The starting design is a 118-residue nanobody modelled against an MmcQ/YjbR family DNA-binding protein from Bacteroidales. Every structure and effect described here is computed; none is measured.

Target sequence: MNIEDVRYYALGLGDVTEDMFAENWLSFRVGGKWFLLVWLESPEPRVAVKLPPEVGLELRERYPGVQPAYHMNKSHWNDLYLERLGDGFIREQIARSYRLVSDSLPKRGNRENGKGRT

Starting nanobody: QVQLQESGGGLVQAGGSLRLSCAASGYTLSDSVIGWYRQAPGKEREFVAAIFVDGYTNYADSVKGRFTISRDNAKNTVYLQMNSLKPEDTAVYYCAATDTVYHGTEYWGQGTQVTVSS

A model of the two together, with the target as the first chain:
């Protein structure tokens, strides 16, 4: 996957907004919260995703292409190196980050009568 | 309650210097990306500089080599040292903090006026 492929995948997850941050970062939000960050000046193509700390630790131990994110909080944010990882794996981690952040939002959009037990 | 307060603005002649401060209360800046933005009358707000959690900095091309962003975590304060000021730098300067741990939530200051006379 390249950055454009990542961008299209992220925007297709639903209720996603895209904005420039600090001029050289592309950020993706659900409910106003970051779930995917792209440093546009990275020498090697990579994207940062938010994962549970124990998941992030496990993935970093198993995959050389998963590293603690630069410039961000390293316990939750992990860099995925796009040229070192399979497309399916990258999509899975982006979707996992999206769900993690989406599930942490206030349930305002899900207030129709409390039918969604979670 | 989170508050960001800018100070240090004023009137200065071209070629002069100013140092802006952004002090936070109710919020600890050490886990935030802190940015300075500016808005001239009738123009859109534009990025000036940012300092990241690990001390990485980025600058708009128009201020590179003239402006320096820095952070003092002990004082919960961020600074913008502005040297070689030009009339084009005239604007209201805002600081903003973006939380990197939980939310990507942005907090904004009220702004401080900088006026550079020729």
């Amino acid at each position: 996957m390249n950055i454009e492929d990542v961008r299209y995948y992220a925007l297709g997850l639903g209720d996603v907004t895209e904005d420039m941050f600090a001029e050289n970062w592309l950020s993706f939000r659900v409910g106003g919260k970051w779930f995917l960050l792209v440093w546009l000046e990275s020498p090697e193509p990579r994207v940062a995703v938010k994962l549970p700390p124990e998941v992030g630790l496990e993935l970093r131990e198993r995959y050389p292409g998963v590293q603690p994110a630069y410039h961000m909080n390293k316990s939750h944010w992990n860099d995925l190196y796009l040229e070192r990882l399979g497309d399916g794996f990258i999509r899975e981690q982006i979707a996992r980050s999206y769900r993690l952040v989406s599930d942490s939002l206030p349930k305002r959009g899900n207030r129709e009568n409390g039918k969604g037990r979670t | 309650q989170v508050q960001l307060q800018e100070s240090g603005g004023g009137l200065v002649q071209a070629g002069g210097s100013l140092r802006l401060s952004c002090a936070a209360s109710g919020y600890t800046l050490s886990d935030s990306v802190i940015g300075w933005y500016r808005q001239a009358p009738g123009k859109e707000r534009e990025f000036v500089a940012a300092i990241f959690v690990d001390g990485y900095t980025n600058y708009a091309d128009s201020v590179k080599g003239r402006f320096t962003i820095s952070r003092d975590n002990a004082k919960n304060t961020v600074y913008l040292q502005m040297n070689s000021l030009k009339p084009e730098d005239t604007a209201v300067y805002y600081c903003a903090a973006t939380d990197t741990v939980y939310h990507g939530t942005e907090y904004w200051g009220q702004g401080t006026q900088v006026t550079v006379s020729s």

Numbering is sequential along each chain, with no antibody scheme applied. The binder's CDR2 loop lies against the target's Phe21, Asn24, Trp25 and His71, while its CDR3 reaches the target's Trp34, Met72 and Trp77 and the basic residues Arg29, Lys33 and Lys50. All substitutions are in the binder, and each mutant is compared with the parent, the best design so far.

## Mutant 1

Problem: What do Thr98Val and Thr100Gln in CDR3 do to the predicted strength of the complex?

Solution: They strengthen it, and this mutant becomes the parent. Val98 rests on the target's Trp34 as threonine did, but without a hydroxyl. The longer Gln100 keeps its contacts with the target's Met72 and Trp77 and also reaches Trp34. Better covering of that ring may explain the pair's gain.

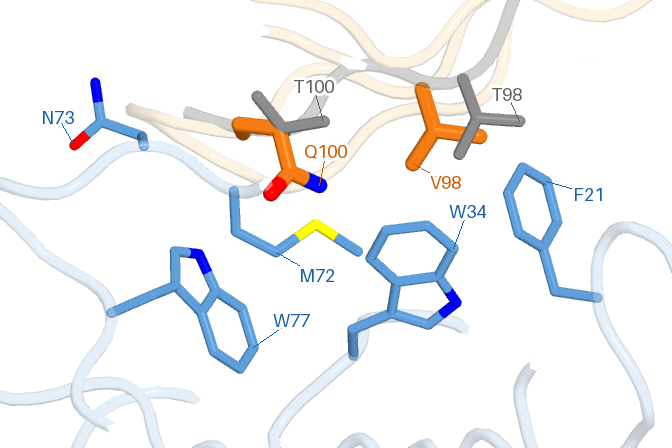
Thr100Gln and Thr98Val, with old side chains gray, new ones orange and target residues, including Trp34, Met72 and Trp77, blue. Here and below, any dashes link polar atoms that lie close in one sampled model; the description keeps to bonds found in a majority of the models.

## Mutant 2

Problem: Could Phe52Trp and Asn58Ser in CDR2 boost binding?

Solution: No, predicted binding stays level, and the parent stands. Trp52 fits against the same target residues as phenylalanine: Phe21, Trp25, His71 and Met72. The shorter Ser58 loses asparagine's hydrogen bond to the target's Ala22 backbone. Both changes may be tolerated, or they may cancel.

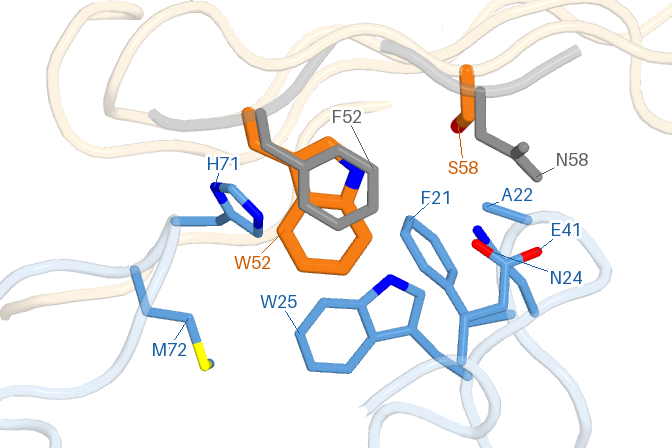
Phe52Trp and Asn58Ser near the target's Phe21, Ala22, Asn24, Trp25 and His71.

## Mutant 3

Problem: Is His103Asp in CDR3 a help, a hindrance or neither?

Solution: A predicted help, and it is carried forward. Histidine only grazes the target's Lys33, whereas aspartate forms a salt bridge and a backbone hydrogen bond with it. A negative charge appears to suit this basic patch.

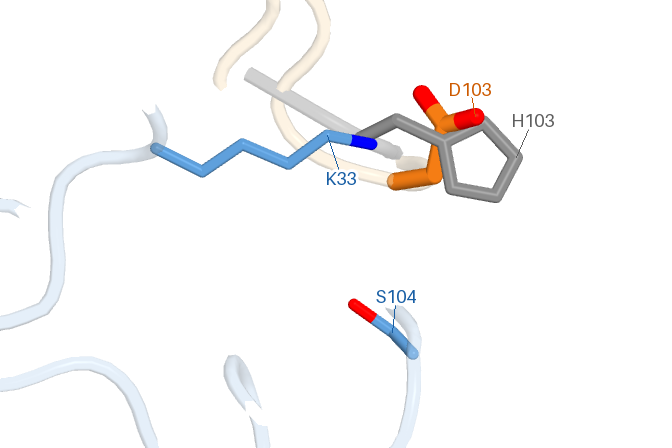
His103Asp beside the target's Lys33 and Ser104.

## Mutant 4

Problem: Do Val98Tyr, Gln100Tyr and Gly104Trp improve binding?

Solution: No, predicted binding is far worse, and they are dropped. In the parent, Val98 and Gln100 already sit against the target's Trp34, and Gly104 skims its Lys33 and Lys50. Three large rings may overcrowd CDR3, but the mutant has no reliable placement to show this.

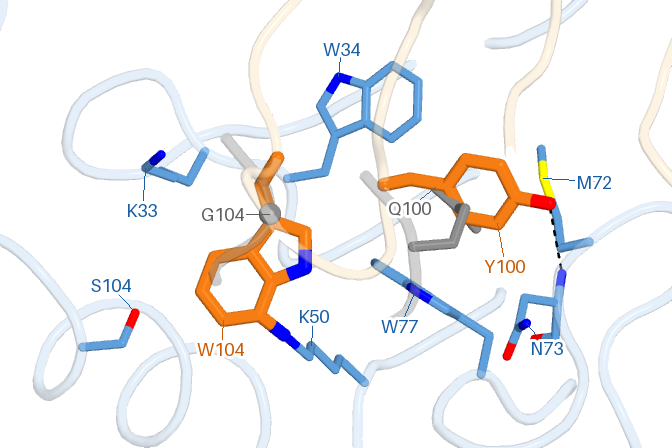
Gln100Tyr and Gly104Trp near the target's Lys33, Trp34, Lys50 and Trp77.

## Mutant 5

Problem: Following Asn58Ile and Val98Pro, how does the binder compare with the parent?

Solution: It is predicted to bind far worse and is discarded, with no dependable bound structure. Isoleucine's side chain cannot make Asn58's hydrogen bonds to the target's Ala22 and Asn24. Proline may distort the start of CDR3, where Val98 meets the target's Trp34. Either could be responsible.

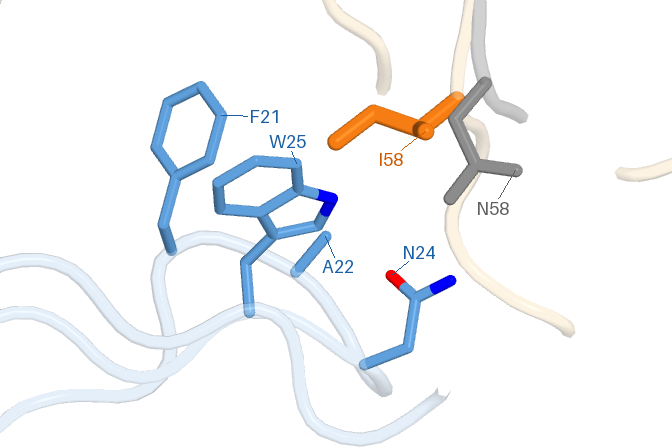
Asn58Ile beside the target's Ala22 and Asn24.

## Mutant 6

Problem: What do Asp54Ser and Tyr56Glu in CDR2 do to the strength of the complex?

Solution: They are predicted to strengthen it, giving a new parent. Ser54 replaces aspartate's side-chain hydrogen bond to the target's His71 with one between backbones. Glu56 gives up tyrosine's bonds to the target's Asn24 and Glu41, but hydrogen-bonds to His71 and leans on neighbouring Tyr70. In effect, the acidic partner for His71 moves along the loop.

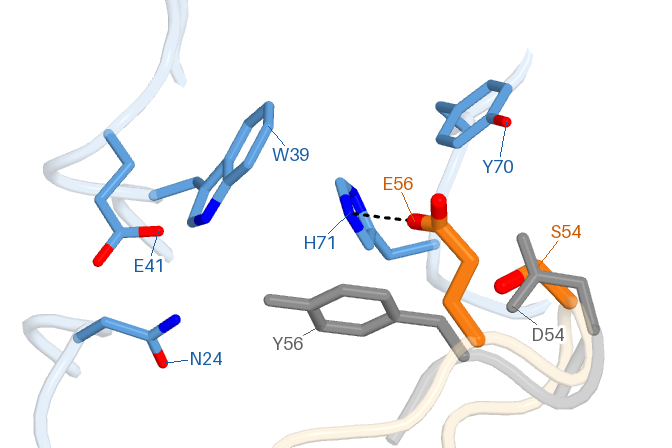
Tyr56Glu and Asp54Ser near the target's Asn24, Glu41, Tyr70 and His71.

## Mutant 7

Problem: Could Phe52Val and Tyr102Arg boost binding?

Solution: No, they are predicted to reduce it sharply and are not kept. The mutant's placement is uncertain. Valine is probably too small to span the target's Phe21, Trp25, His71 and Met72 as Phe52 does. Arg102 also adds positive charge where the binder's backbone bonds to the target's Lys50.

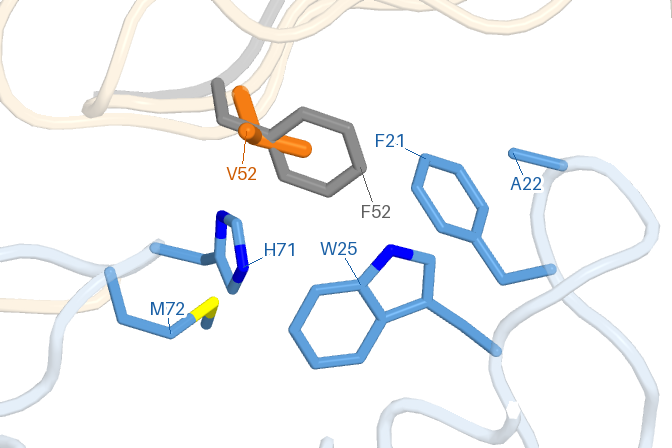
Phe52Val among the target's Phe21, Trp25, His71 and Met72.

## Mutant 8

Problem: What is the verdict on Asp31Asn, Ser54Asp and Gln100Thr: help, hindrance or neither?

Solution: A large predicted hindrance, so the parent stays. Asn31 in CDR1 loses a faint contact with the target's Asn73, and Thr100 lacks glutamine's side-chain bond to the target's Trp77. Asp54 bonds to the target's His71 but puts a second acid near the binder's Glu56. The binder shifts, and its Val33 leaves the target's Phe21 and Trp34.

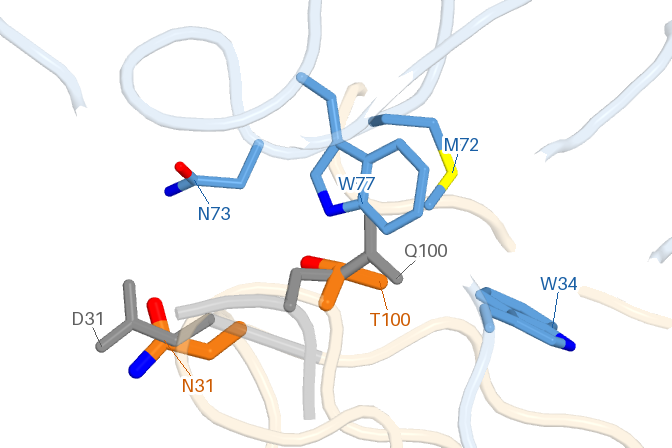
Gln100Thr and Asp31Asn near the target's Trp34, Asn73 and Trp77.

## Mutant 9

Problem: Do Glu56Lys and Asp103Glu improve binding?

Solution: No, they make predicted binding much worse and are dropped. Lys56 lies against the target's Trp39 and His71 without glutamate's hydrogen bond. Glu103 keeps its charge yet loses the salt bridge to the target's Lys33, and the binder shifts. Side-chain length may matter at 103, though the charge reversal at 56 could also explain the loss.

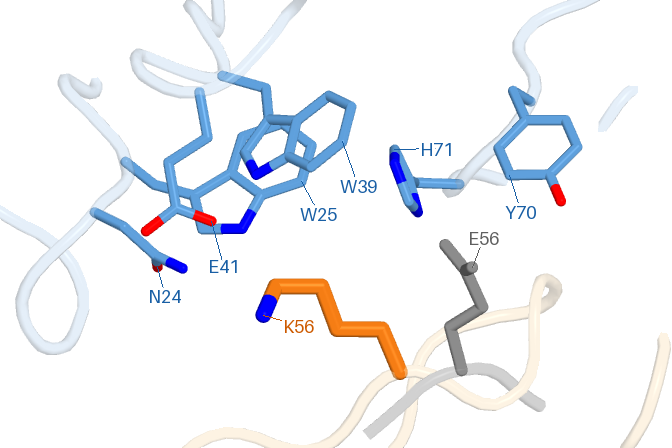
Glu56Lys near the target's Trp39, Tyr70 and His71.

## Mutant 10

Problem: Following Phe52Asp, Ser54Tyr and Gly104Asn, how does the binder compare with the parent?

Solution: It is expected to bind far worse and is set aside. All three new side chains form hydrogen bonds, including Tyr54 with the backbone of the target's Met72 and Lys74, and Asn104 with its Lys50. But Asp52 no longer touches the target's Phe21 or Met72. New polar bonds may not repay swapping a ring for a charge in this largely nonpolar site.

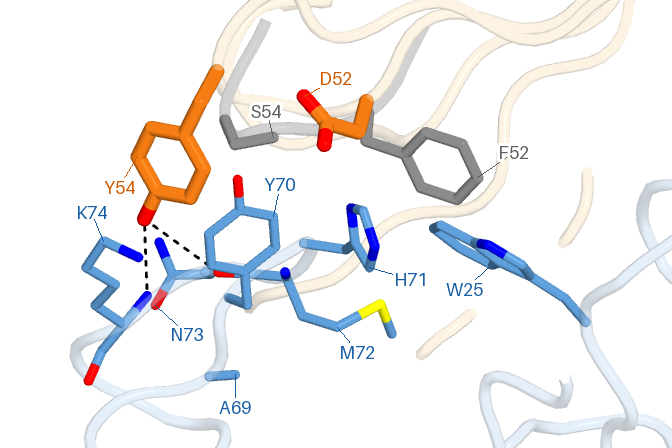
Ser54Tyr and Phe52Asp near the target's Trp25, His71, Met72 and Lys74.

## Mutant 11

Problem: What do Val53His and Glu106Tyr do to the strength of the complex?

Solution: They weaken it greatly in the prediction and are rejected; no trustworthy arrangement emerges. Tyrosine cannot replace Glu106's salt bridge to the target's Arg29. Histidine may also fit poorly where the compact Val53 nestles against the target's Met72 and Asn73.

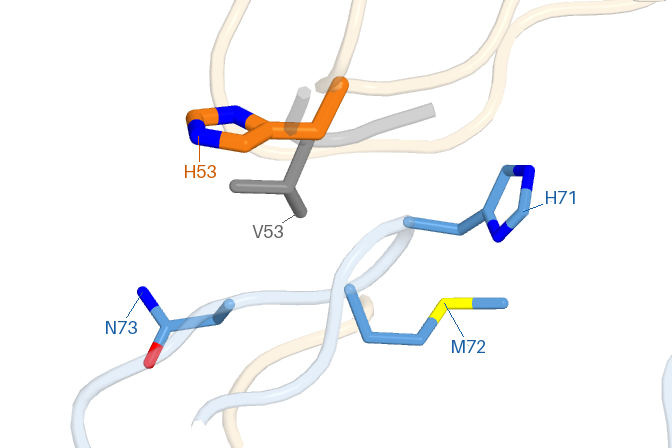
Val53His beside the target's His71, Met72 and Asn73.

## Mutant 12

Problem: Could Val33Ile in CDR1 and Ala50Ser in CDR2 boost binding?

Solution: No, they likely reduce it severely, and the parent remains. Val33 sits among the target's Phe21, Trp34 and Met72, and Ala50 brushes its Phe21 and Ala22. There may be little room for an extra carbon or a hydroxyl, but the mutant's position is too uncertain to say.

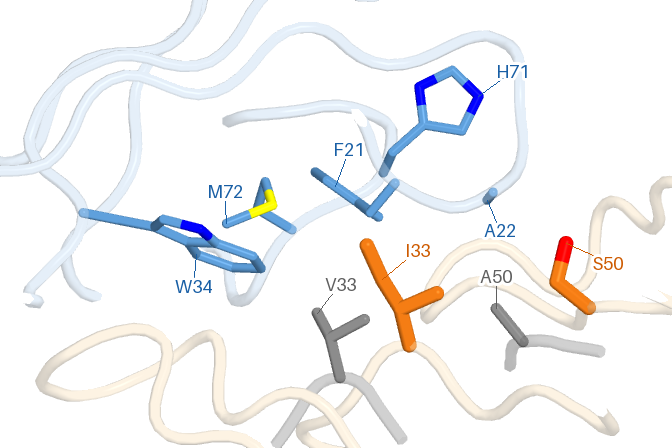
Val33Ile and Ala50Ser near the target's Phe21, Trp34 and Met72.

## Mutant 13

Problem: Are Gln100Val and Gly104Glu a help, a hindrance or neither?

Solution: A predicted hindrance, and they are not kept. Val100 preserves glutamine's packing but loses its side-chain bond to the target's Trp77. Glu104 gains a salt bridge with the target's Lys50, whose backbone partner switches from the binder's Tyr102 to its Val101. The new bridge apparently does not offset these changes.

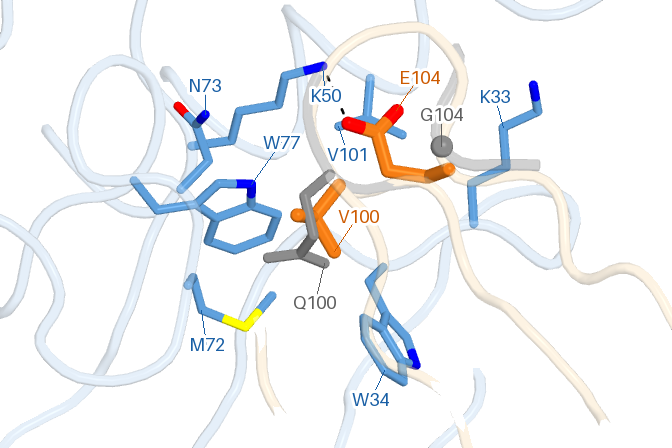
Gln100Val and Gly104Glu near the target's Lys33, Trp34, Lys50 and Trp77.

## Mutant 14

Problem: Does Ser54Asp alone improve binding?

Solution: No, it makes predicted binding far worse and is dropped. Asp54 hydrogen-bonds to the side chain and backbone of the target's His71, but the binder's Glu56 loses its own bond to that histidine and its contact with the target's Tyr70. The two acids probably repel each other or compete for one partner.

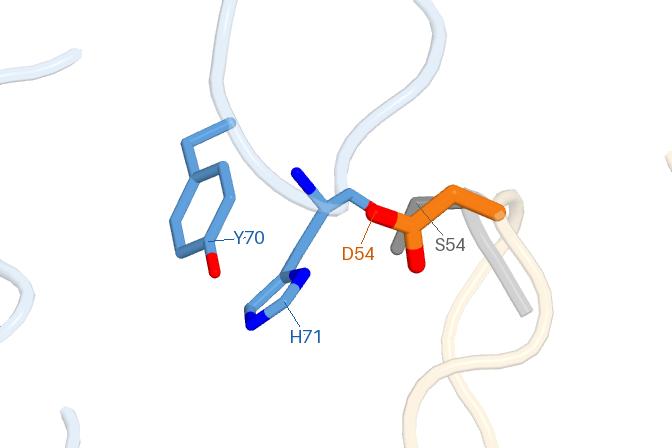
Ser54Asp beside the target's Tyr70 and His71.

## Mutant 15

Problem: Following Ile34Val, Ser54Asp and Glu56Gly, how does the binder compare with the parent?

Solution: It is predicted to bind better and becomes the parent. Asp54 bonds to the target's His71 as in the previous mutant, but Gly56 only grazes that residue and brings no rival charge. This supports having a single acid here. The binder's residue 34 has no stable target contact before or after, so its share is unknown.

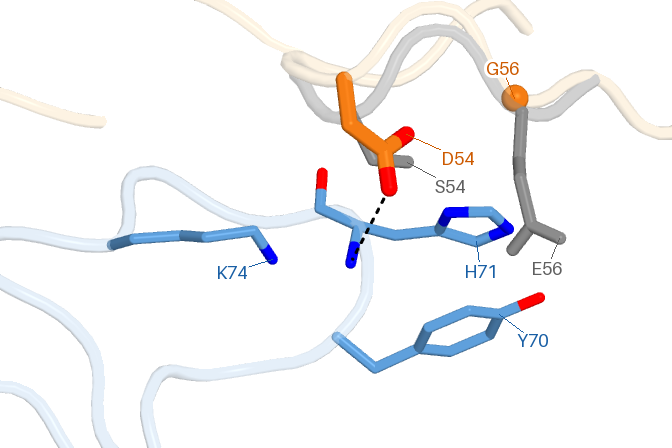
Ser54Asp and Glu56Gly near the target's Tyr70, His71 and Lys74.

## Mutant 16

Problem: What does Gly56Met do to the strength of the complex?

Solution: It is predicted to weaken it, so glycine stays. Methionine adds packing against the target's His71, but the binder loses hydrogen bonds from Asn58 to the target's Asn24 and from the Gln100 backbone to its Trp77, despite new contacts by Gln100. Glycine's flexibility may be worth more than this packing.

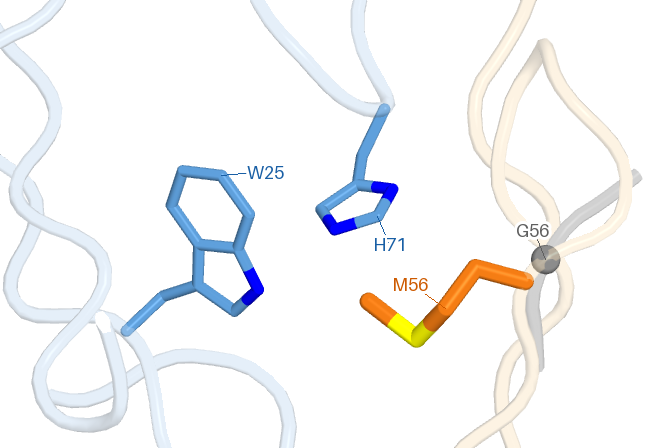
Gly56Met near the target's Trp25 and His71.

## Mutant 17

Problem: Could Asp54Gly and Thr105Ser boost binding?

Solution: No, a steep drop is predicted, and neither is kept. Ser105 preserves threonine's hydrogen bond to the target's Lys33, while Gly54 loses all of aspartate's hold on the target's His71. That is the likelier cause, though it is not tested separately.

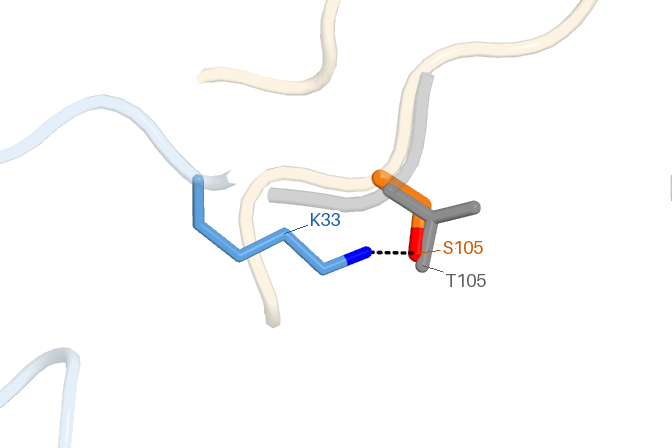
Thr105Ser beside the target's Lys33.

## Mutant 18

Problem: Is Leu29Ile in CDR1 a help, a hindrance or neither?

Solution: Neither, by the prediction, and the parent stands. These similar hydrophobic side chains both lack lasting contact with the target.

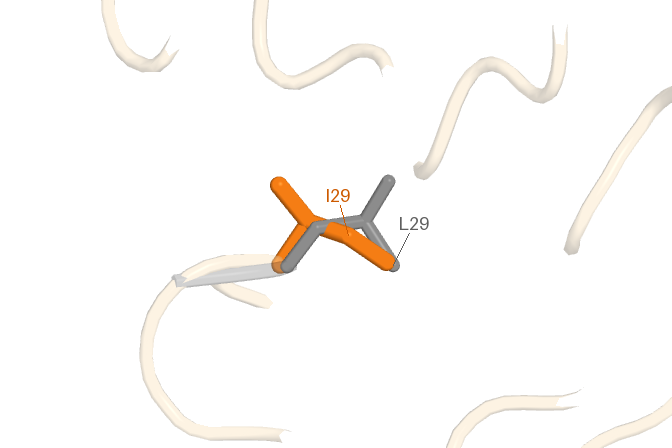
Leu29Ile, with no target residue close enough to draw.

## What the target wants

The best design is mutant 15, predicted to bind far better than the start, with a confidently modelled interface. It carries Ile34Val, Tyr56Gly, Thr98Val, Thr100Gln and His103Asp, with position 54 back at aspartate.

Final nanobody: QVQLQESGGGLVQAGGSLRLSCAASGYTLSDSVVGWYRQAPGKEREFVAAIFVDGGTNYADSVKGRFTISRDNAKNTVYLQMNSLKPEDTAVYYCAAVDQVYDGTEYWGQGTQVTVSS

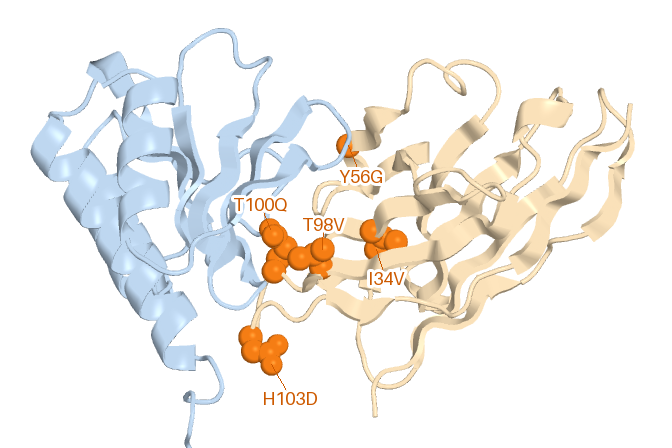
The final complex, with the target pale blue, the binder pale orange and side chains that differ from the start as orange spheres.

The predictions favor a nonpolar centre: an aromatic ring at binder position 52 and compact valines at 33 and 98, together covering the target's Phe21, Trp25, Trp34 and Met72. Around it, they favor Gln100 against the target's Trp77, Val53 against its Asn73, and Asn58 bonding to its Ala22 and Asn24. The target's His71 is best served by one acidic partner, preferably Asp54 with glycine at 56.

Toward the target's basic residues, they favor Glu106 for Arg29, a hydroxyl at 105 for Lys33, and aspartate at 103, although its salt bridge to Lys33 does not persist in the final model.

The predictions disfavor acids at both 54 and 56, and methionine at 56. Less certainly, because these changes come in groups, they disfavor a small or charged residue at 52, crowding at 33, added bulk or proline in CDR3, and losing the acid at 106.